# Reading the interface between a minibinder and TerB

The starting design is an 82-residue minibinder that meets its target through three helices. The target is the tellurite resistance protein TerB from Bacteroidota, or possibly one domain of it.

Target sequence: MTDKEKLYETLGELMFAVAMADGMIQDAEMKTMHQILDRHPWASTIRWSFDYERAKQSSVEENYQKAIAVCHRHGPAPEYHEFIDVMQKIAEANGTVAPEEAHLIQSFSHDLTERFRRDLERFL

Starting design: MKKELKKEIKKVLKRLKKAMKEYAEVFDDEEMEDFAEDFVDKAEDKIDNSDLTEDELEKELKKFQKMLKSFQKFLEALKKSQ

Co-folded model of the target and the binder:
């Protein structure tokens, strides 16, 4: 599995975590996910990952911890901009972002900035 | 050569500092503010005093440039999610 393929597998896990953050995946969130994946170069990887976690009925926390661990091992990547945008789009699918979804996106953002600071410190 | 590479690295470090301080201001993050000041001061000092080869300096320049680009894009995404 390539590093980029692993990152997009991780995006599927993040999409599942955001969609399930309030306890269930709503139809609007599924529709938004399909729109995001339409003609996406990595759609099959992302969809497989999301469907796997849904079928497994994985917890939100388990998916988040798996995803952030991959991002930490990979280090800084321009793909994280896309990941934030995708998480936000799913969270907005019903018109407003639930507190649980906002917290999850904020936690991901915070954890990435902490890793970013550590990566810079390795130069010292 | 080495002198020019060190100068370019410092320019990227100053841009990193600016981006990190923008993050800190937007998100009221004192830790990032303090880090931006402390890290860049120490990094510039290390560059000035380093025995790194020209190839090693070029490698570090490319790494810092990549980190700057990634962080700037990340910051823009975070601002949109506000």
């Amino acid at each position: 599995m390539t590093d980029k393929e692993k990152l997009y597998e991780t995006l599927g896990e993040l999409m599942f975590a955001v969609a399930m953050a309030d306890g269930m995946i709503q139809d609007a969130e599924m529709k938004t996910m399909h729109q995001i994946l339409d003609r996406h170069p990595w759609a099959s990887t992302i969809r497989w990952s999301f469907d796997y976690e849904r079928a497994k009925q994985s917890s939100v926390e388990e998916n988040y911890q798996k995803a952030i661990a991959v991002c930490h091992r990979h280090g800084p990547a321009p793909e994280y901009h896309e990941f934030i945008d995708v998480m936000q789009k799913i969270a907005e699918a019903n018109g407003t972002v639930a507190p649980e979804e906002a917290h999850l996106i904020q936690s991901f953002s915070h954890d990435l900035t902490e890793r970013f600071r550590r990566d810079l410190e390795r130069f010292l | 050569m080495k002198k020019e590479l060190k100068k370019e690295i410092k320019k990227v470090l100053k841009r990193l500092k600016k981006a990190m301080k923008e993050y800190a201001e937007v998100f009221d993050d004192e830790e990032m503010e303090d880090f931006a000041e402390d890290f860049v001061d120490k990094a510039e000092d290390k560059i000035d005093n380093s025995d790194l080869t020209e190839d090693e300096l070029e490698k570090e320049l490319k790494k810092f440039q990549k980190m700057l680009k990634s962080f700037q894009k990340f910051l823009e995404a975070l601002k949109k999610s506000q």

The binder lies along the target's last helix, where Phe116, Leu120 and Phe123 form a hydrophobic strip. Around that strip it places Met20 from its first helix, Phe35 and Phe39 from its second, and Phe64, Met67 and Phe71 from its third. The far end of the third helix reaches a neighboring target helix at His81 and Gln88.

All structures and binding outcomes here are computed, and none is measured in a laboratory. Each trial makes replacements in the parent, meaning the best design so far, and is judged against it.

## Trial 1

Is the binder predicted to bind better with lysine 46 changed to serine?

Prediction: No, about the same. Lys46, in the binder's second helix, rests against the target's Phe123 and hydrogen bonds to its backbone. Serine keeps the contact but loses the bond, which therefore seems dispensable. The parent stays.

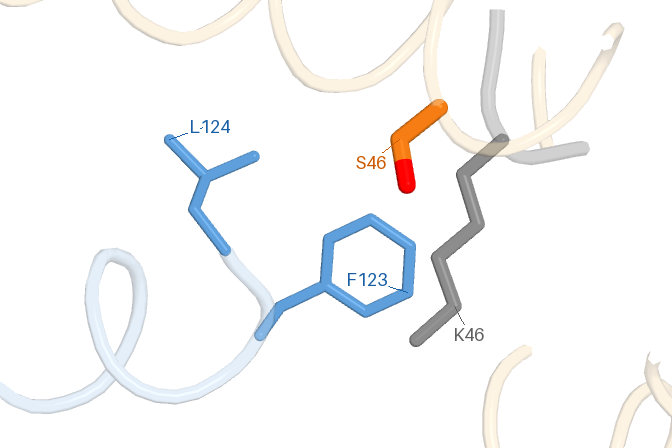
Lysine 46 to serine beside the target's Phe123 and Leu124, with the old side chain gray, the new one orange and target residues blue. These views use one predicted model apiece and draw its polar contacts as dashes; some don't hold up in repeat predictions, and the text doesn't count them.

## Trial 2

What happens to predicted affinity when phenylalanine 35 goes to isoleucine and lysine 46 to tryptophan?

Prediction: It falls steeply. In the parent, Phe35 of the second helix lies against the target's Arg117, Leu120 and Glu121, while Lys46 meets Phe123. The variant has no reliable modelled placement, so its contacts cannot be read, and this trial alone cannot divide the blame. Neither replacement is kept.

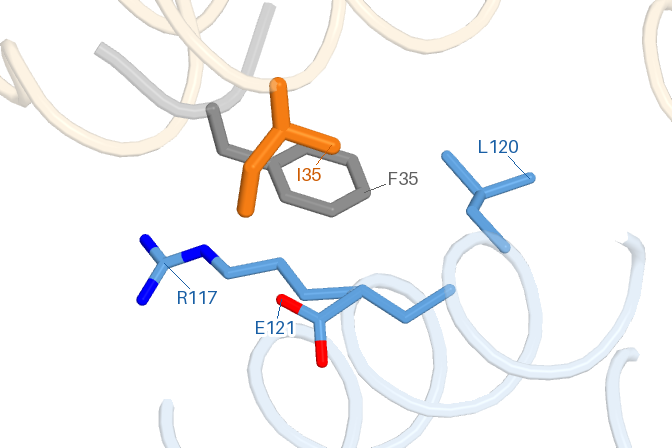
Phenylalanine 35 to isoleucine, with the target's Arg117, Leu120 and Glu121.

## Trial 3

Suppose you need predicted binding at least as good as the parent's. Does phenylalanine 64 to isoleucine clear that bar?

Prediction: Yes, it matches the parent. Phe64, in the binder's third helix, touches the target's Leu120 and Phe123; isoleucine reaches only Phe123. The binder's second helix gives up some contact with Phe123 and Leu124, while its Ile9 and Leu16 move onto the hydrophobic strip, perhaps compensating. Phenylalanine stays.

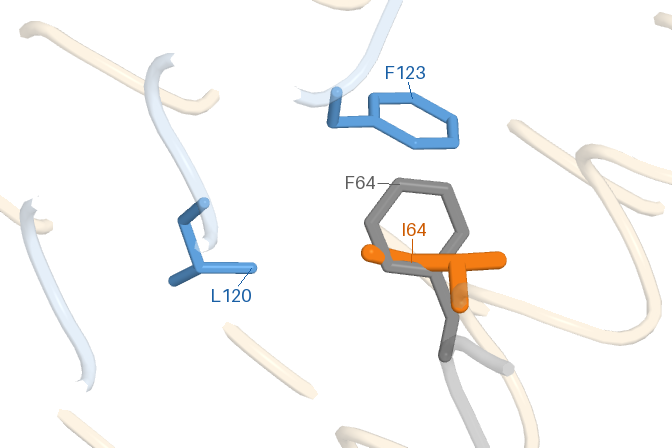
Phenylalanine 64 to isoleucine, near the target's Leu120 and Phe123.

## Trial 4

Which way does predicted binding move with phenylalanine 35 to isoleucine alone?

Prediction: Sharply downward. Again the complex cannot be modelled with confidence, so this replacement is enough to account for trial 2. A shorter, branched side chain probably cannot cover the target's Leu120 and the stems of Arg117 and Glu121 as a flat ring does. Phe35 is retained.

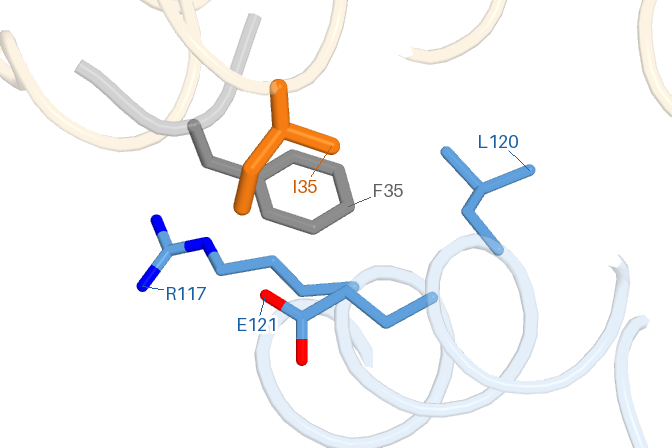
Phenylalanine 35 to isoleucine, shown with Arg117, Leu120 and Glu121 of the target.

## Trial 5

Does lysine 42 to glutamate loosen the binder's predicted hold on the target?

Prediction: No, the hold is essentially unaffected. Either residue leans from the second helix against the target's Leu124. The contact likely uses the side chain's carbon stem, which would explain why reversing the charge matters so little. The parent is unchanged.

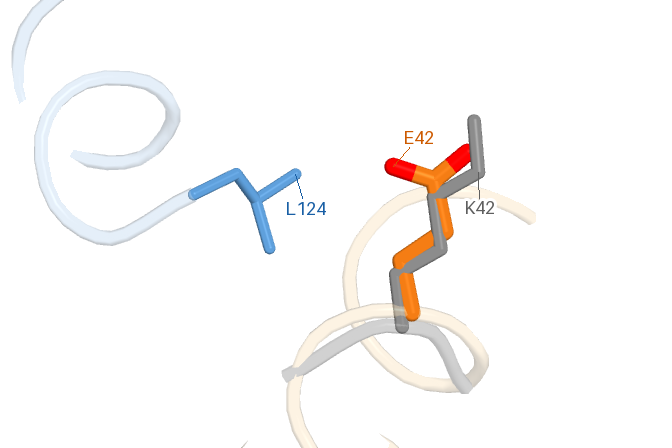
Lysine 42 to glutamate, next to the target's Leu124.

## Trial 6

Evaluate serine 70 to asparagine together with alanine 77 to serine: is the predicted binder better, worse or equivalent?

Prediction: Better. Both positions are in the third helix. Ser70 only grazes the target's loop from Pro76 to Pro78, whereas asparagine settles against Pro78. Ala77 simply touches the target's His81; serine also reaches Ile84 and hydrogen bonds to Asp85 and the backbone of His81.

A small hydroxyl seems well suited to this partly polar patch, but neither replacement is tried alone, so the gain belongs to the pair. Both pass into the new parent.

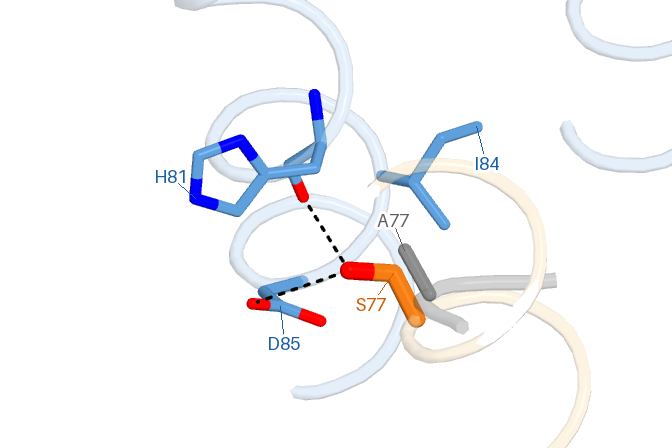
Alanine 77 to serine, with the target's His81, Ile84 and Asp85.

## Trial 7

Is binding expected to improve with serine 81 to alanine?

Prediction: Yes, it improves. At the tip of the binder's third helix, either residue touches the target's Gln88, and the only other change is that the binder's Phe74 leaves the target's Thr113. The contacts do not explain the gain, though alanine's preference for helices may steady the tip. Ala81 is carried forward.

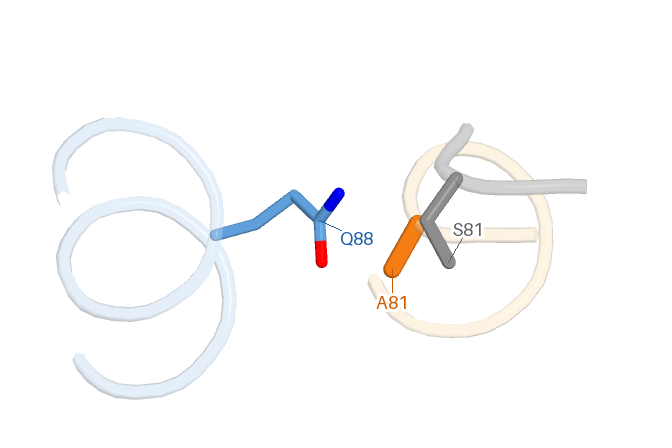
Serine 81 to alanine, beside the target's Gln88.

## Trial 8

What becomes of predicted affinity when methionine 67 is changed to alanine?

Prediction: It drops a long way. Met67 extends from the third helix across the target's Phe116, Asp119 and Leu120, while alanine merely brushes Phe116 and Leu120. The binder's Phe64, Asn70 and Phe74 lose contacts too. Removing the long nonpolar side chain probably leaves a hollow in the middle of the interface. Methionine stays.

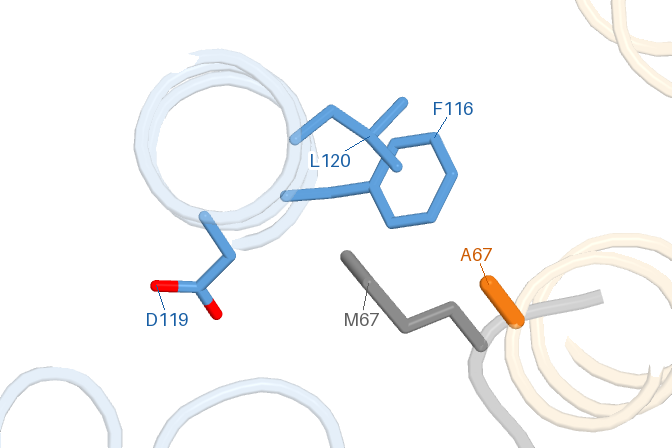
Methionine 67 to alanine, facing the target's Phe116, Asp119 and Leu120.

## Trial 9

Does serine 77 to threonine give predicted binding at least equal to the parent's?

Prediction: No, it falls far short. Threonine touches the target's Ile84 and Asp85 but lacks serine's hydrogen bonds to Asp85 and the His81 backbone. Nearby, the binder's Phe74 leaves the target's Tyr80 for Thr113, and its Leu78 leaves Ile84. The extra methyl group may keep the hydroxyl from fitting into a tight space. Serine is retained.

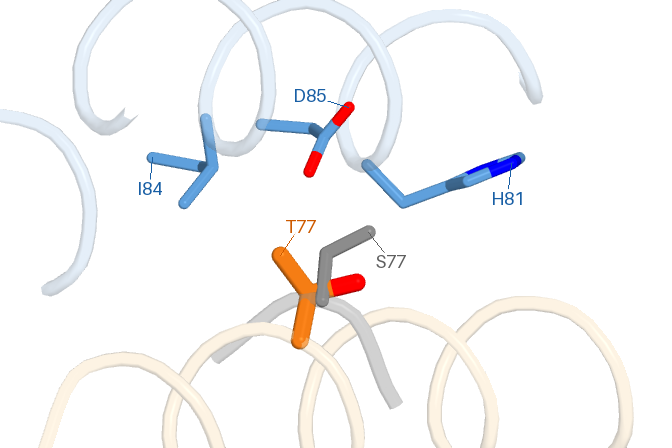
Serine 77 to threonine, near the target's His81, Ile84 and Asp85.

## Trial 10

In which direction does phenylalanine 71 to asparagine take predicted binding?

Prediction: Far downward. From the third helix, asparagine still reaches the target's Phe116, but a small polar amide is probably a poor substitute for a ring against an aromatic surface. The binder's Glu31, Asn70 and Lys73 also lose touch with the target's Arg117, Pro78 and His81, respectively. The parent stands.

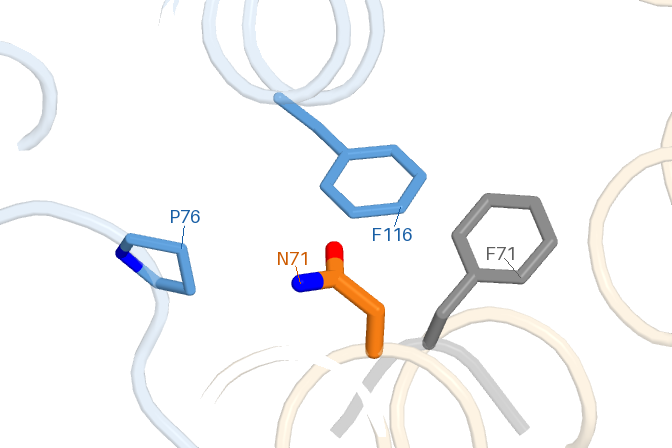
Phenylalanine 71 to asparagine, with the target's Pro76 and Phe116.

## Trial 11

Is the predicted hold reduced by methionine 32 to leucine?

Prediction: Yes, greatly. Met32, in the second helix, lies against the target's Arg117. Leucine keeps that contact and adds Thr113, but the binder's Glu31 parts from Arg117 and its Phe74 from Tyr80. Branching may disturb a fit that flexible methionine allows, although the contacts hardly explain so large a loss. Met32 stays.

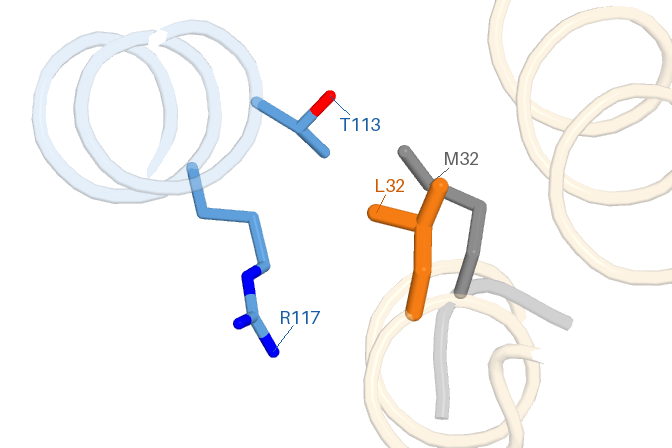
Methionine 32 to leucine, beside the target's Thr113 and Arg117.

## Trial 12

How does lysine 63 to tyrosine rate in prediction: better, worse or equivalent?

Prediction: Better. Lys63, in the third helix, has no lasting contact with the target. Tyrosine lies against the target's Leu120 and hydrogen bonds to the side chain and backbone of Asp119, while the binder's Met20 gives up Leu120. A ring tipped with a hydroxyl seems to suit this border between nonpolar and acidic surface. The variant becomes the parent.

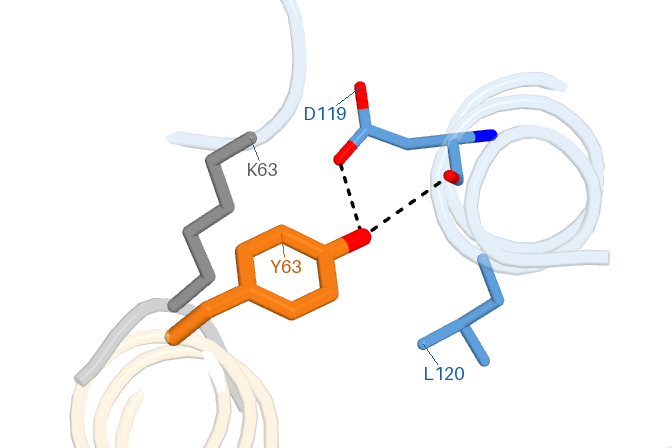
Lysine 63 to tyrosine, with the target's Asp119 and Leu120.

## Trial 13

Does the modelled binder do better with phenylalanine 35 to tyrosine?

Prediction: No, worse. Tyrosine gains hydrogen bonds to the target's Glu121 side chain and the backbone of Arg117 and Glu121. However, it loses phenylalanine's contact with Leu120, as does the binder's Tyr63. Together with the isoleucine result, this suggests that nonpolar cover over Leu120 is worth more here than added hydrogen bonds. Phenylalanine remains.

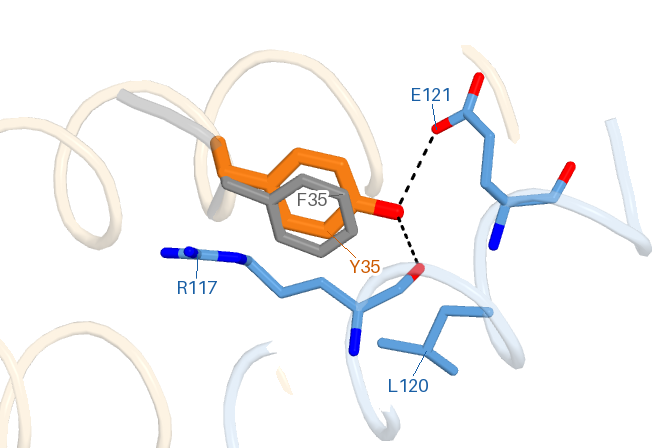
Phenylalanine 35 to tyrosine, among the target's Arg117, Leu120 and Glu121.

## Trial 14

How does predicted affinity respond to lysine 42 to arginine combined with tyrosine 63 to arginine?

Prediction: It falls. Arg42 touches the target's Leu124 just as lysine does. Arg63 keeps the hydrogen bond to the Asp119 backbone, but loses tyrosine's hold on the Asp119 side chain and Leu120, and brings a positive charge close to the target's Arg122. Repulsion and lost packing make position 63 the likelier cause, though no trial separates the two. Neither is kept.

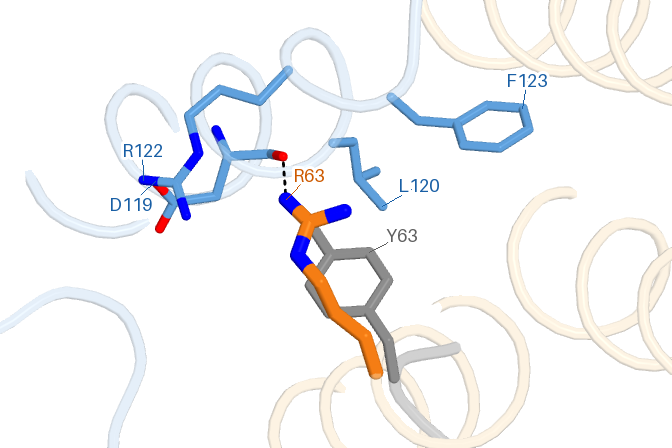
Tyrosine 63 to arginine, near the target's Asp119, Leu120, Arg122 and Phe123.

## Trial 15

If the parent's predicted binding is the minimum, does methionine 67 to glutamine qualify?

Prediction: No, it falls short. In this parent, Met67 spans the target's Pro76, Phe116, Asp119 and Leu120; glutamine retains only Leu120. Its length is similar but its tip is polar, so, taken with the alanine result, the site appears to need both reach and nonpolar character. Methionine is kept.

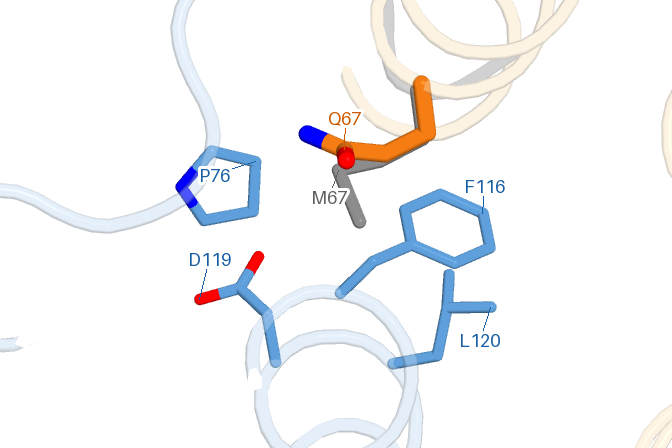
Methionine 67 to glutamine, with the target's Pro76, Phe116, Asp119 and Leu120.

## Trial 16

Where does predicted binding go with lysine 46 to glutamate plus phenylalanine 64 to leucine?

Prediction: Steeply downward. Glu46 loses lysine's backbone hydrogen bond and contact with the target's Phe123, touching Leu124 instead. Leu64 keeps Phe123 but loses Leu120, and the binder's Tyr63 and Met67 lose contacts around Asp119 and Leu120.

Each position tolerates a different replacement in an earlier parent, so the cause could be either new residue or their combination. The parent stays.

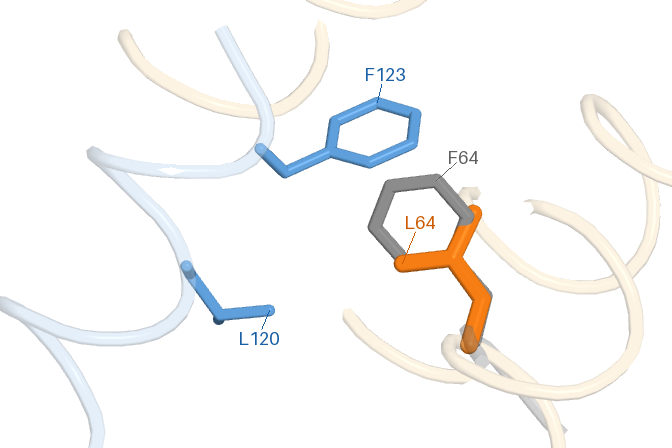
Phenylalanine 64 to leucine, beside the target's Leu120 and Phe123.

## Trial 17

Does serine 77 to glutamine weaken the predicted hold?

Prediction: Yes, severely. Glutamine lies against the target's Pro78 and His81, hydrogen bonding to His81 through its own backbone, but gives up Ile84 and Asp85. Further away, the binder's Tyr63 and Met67 lose interactions with Asp119. As with threonine, a larger side chain seems not to fit where serine does, and here it apparently shifts the helix. Ser77 remains.

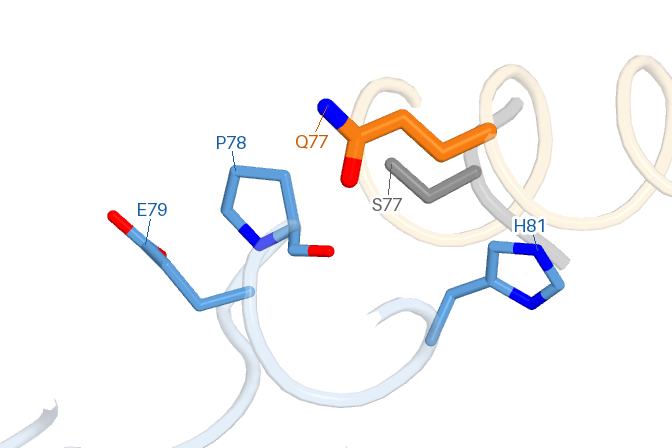
Serine 77 to glutamine, with the old binder laid onto the new pose, near the target's Pro78, Glu79 and His81.

## Trial 18

Judge lysine 73 to arginine: is the predicted binder better, worse or equivalent?

Prediction: Equivalent. Both side chains reach from the third helix to the target's His81, and arginine adds a hydrogen bond to it. At this edge of the interface, such a bond may do little more than replace one to water. Lysine stays.

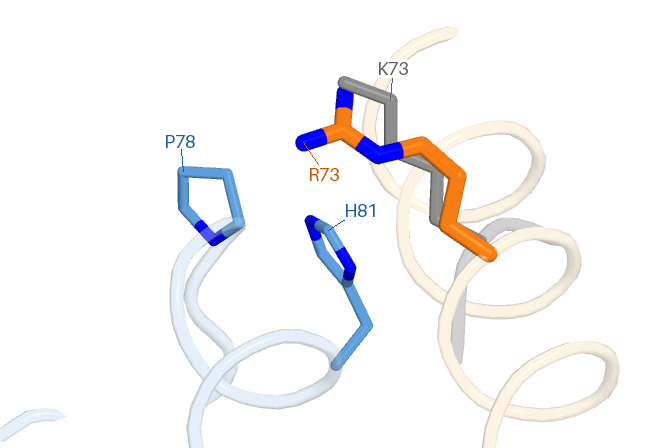
Lysine 73 to arginine, with the target's Pro78 and His81.

## What this target wants from a binder

The best design overall comes from trial 12 and is predicted to bind far better than the start, with a confidently modelled interface. It carries lysine 63 to tyrosine, serine 70 to asparagine, alanine 77 to serine and serine 81 to alanine, all in the third helix.

Final design: MKKELKKEIKKVLKRLKKAMKEYAEVFDDEEMEDFAEDFVDKAEDKIDNSDLTEDELEKELKYFQKMLKNFQKFLESLKKAQ

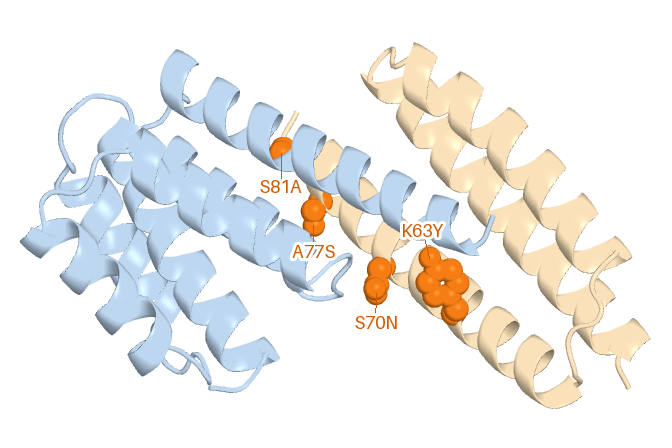
The whole final complex, with the target pale blue, the binder pale orange and side chains that differ from the start as orange spheres.

The predictions favor nonpolar cover over the target's Phe116 and Leu120, supplied by phenylalanine at binder positions 35 and 71 and a long, flexible methionine at 67. They also prefer methionine to leucine at 32, beside the target's Arg117.

Around that core, they favor closely fitted polar groups: tyrosine at 63 for the target's Asp119, and a small serine at 77 for His81 and Asp85, accompanied by asparagine at 70. Alanine is preferred to serine at binder position 81. Positions 42, 46, 64 and 73 each tolerate a single replacement, without gain.

The predictions argue against shrinking the core side chains or making them polar, enlarging Ser77 and, less certainly, placing a positive charge near the target's Arg122. They do not reward new hydrogen bonds that come at the cost of covering the target's Leu120.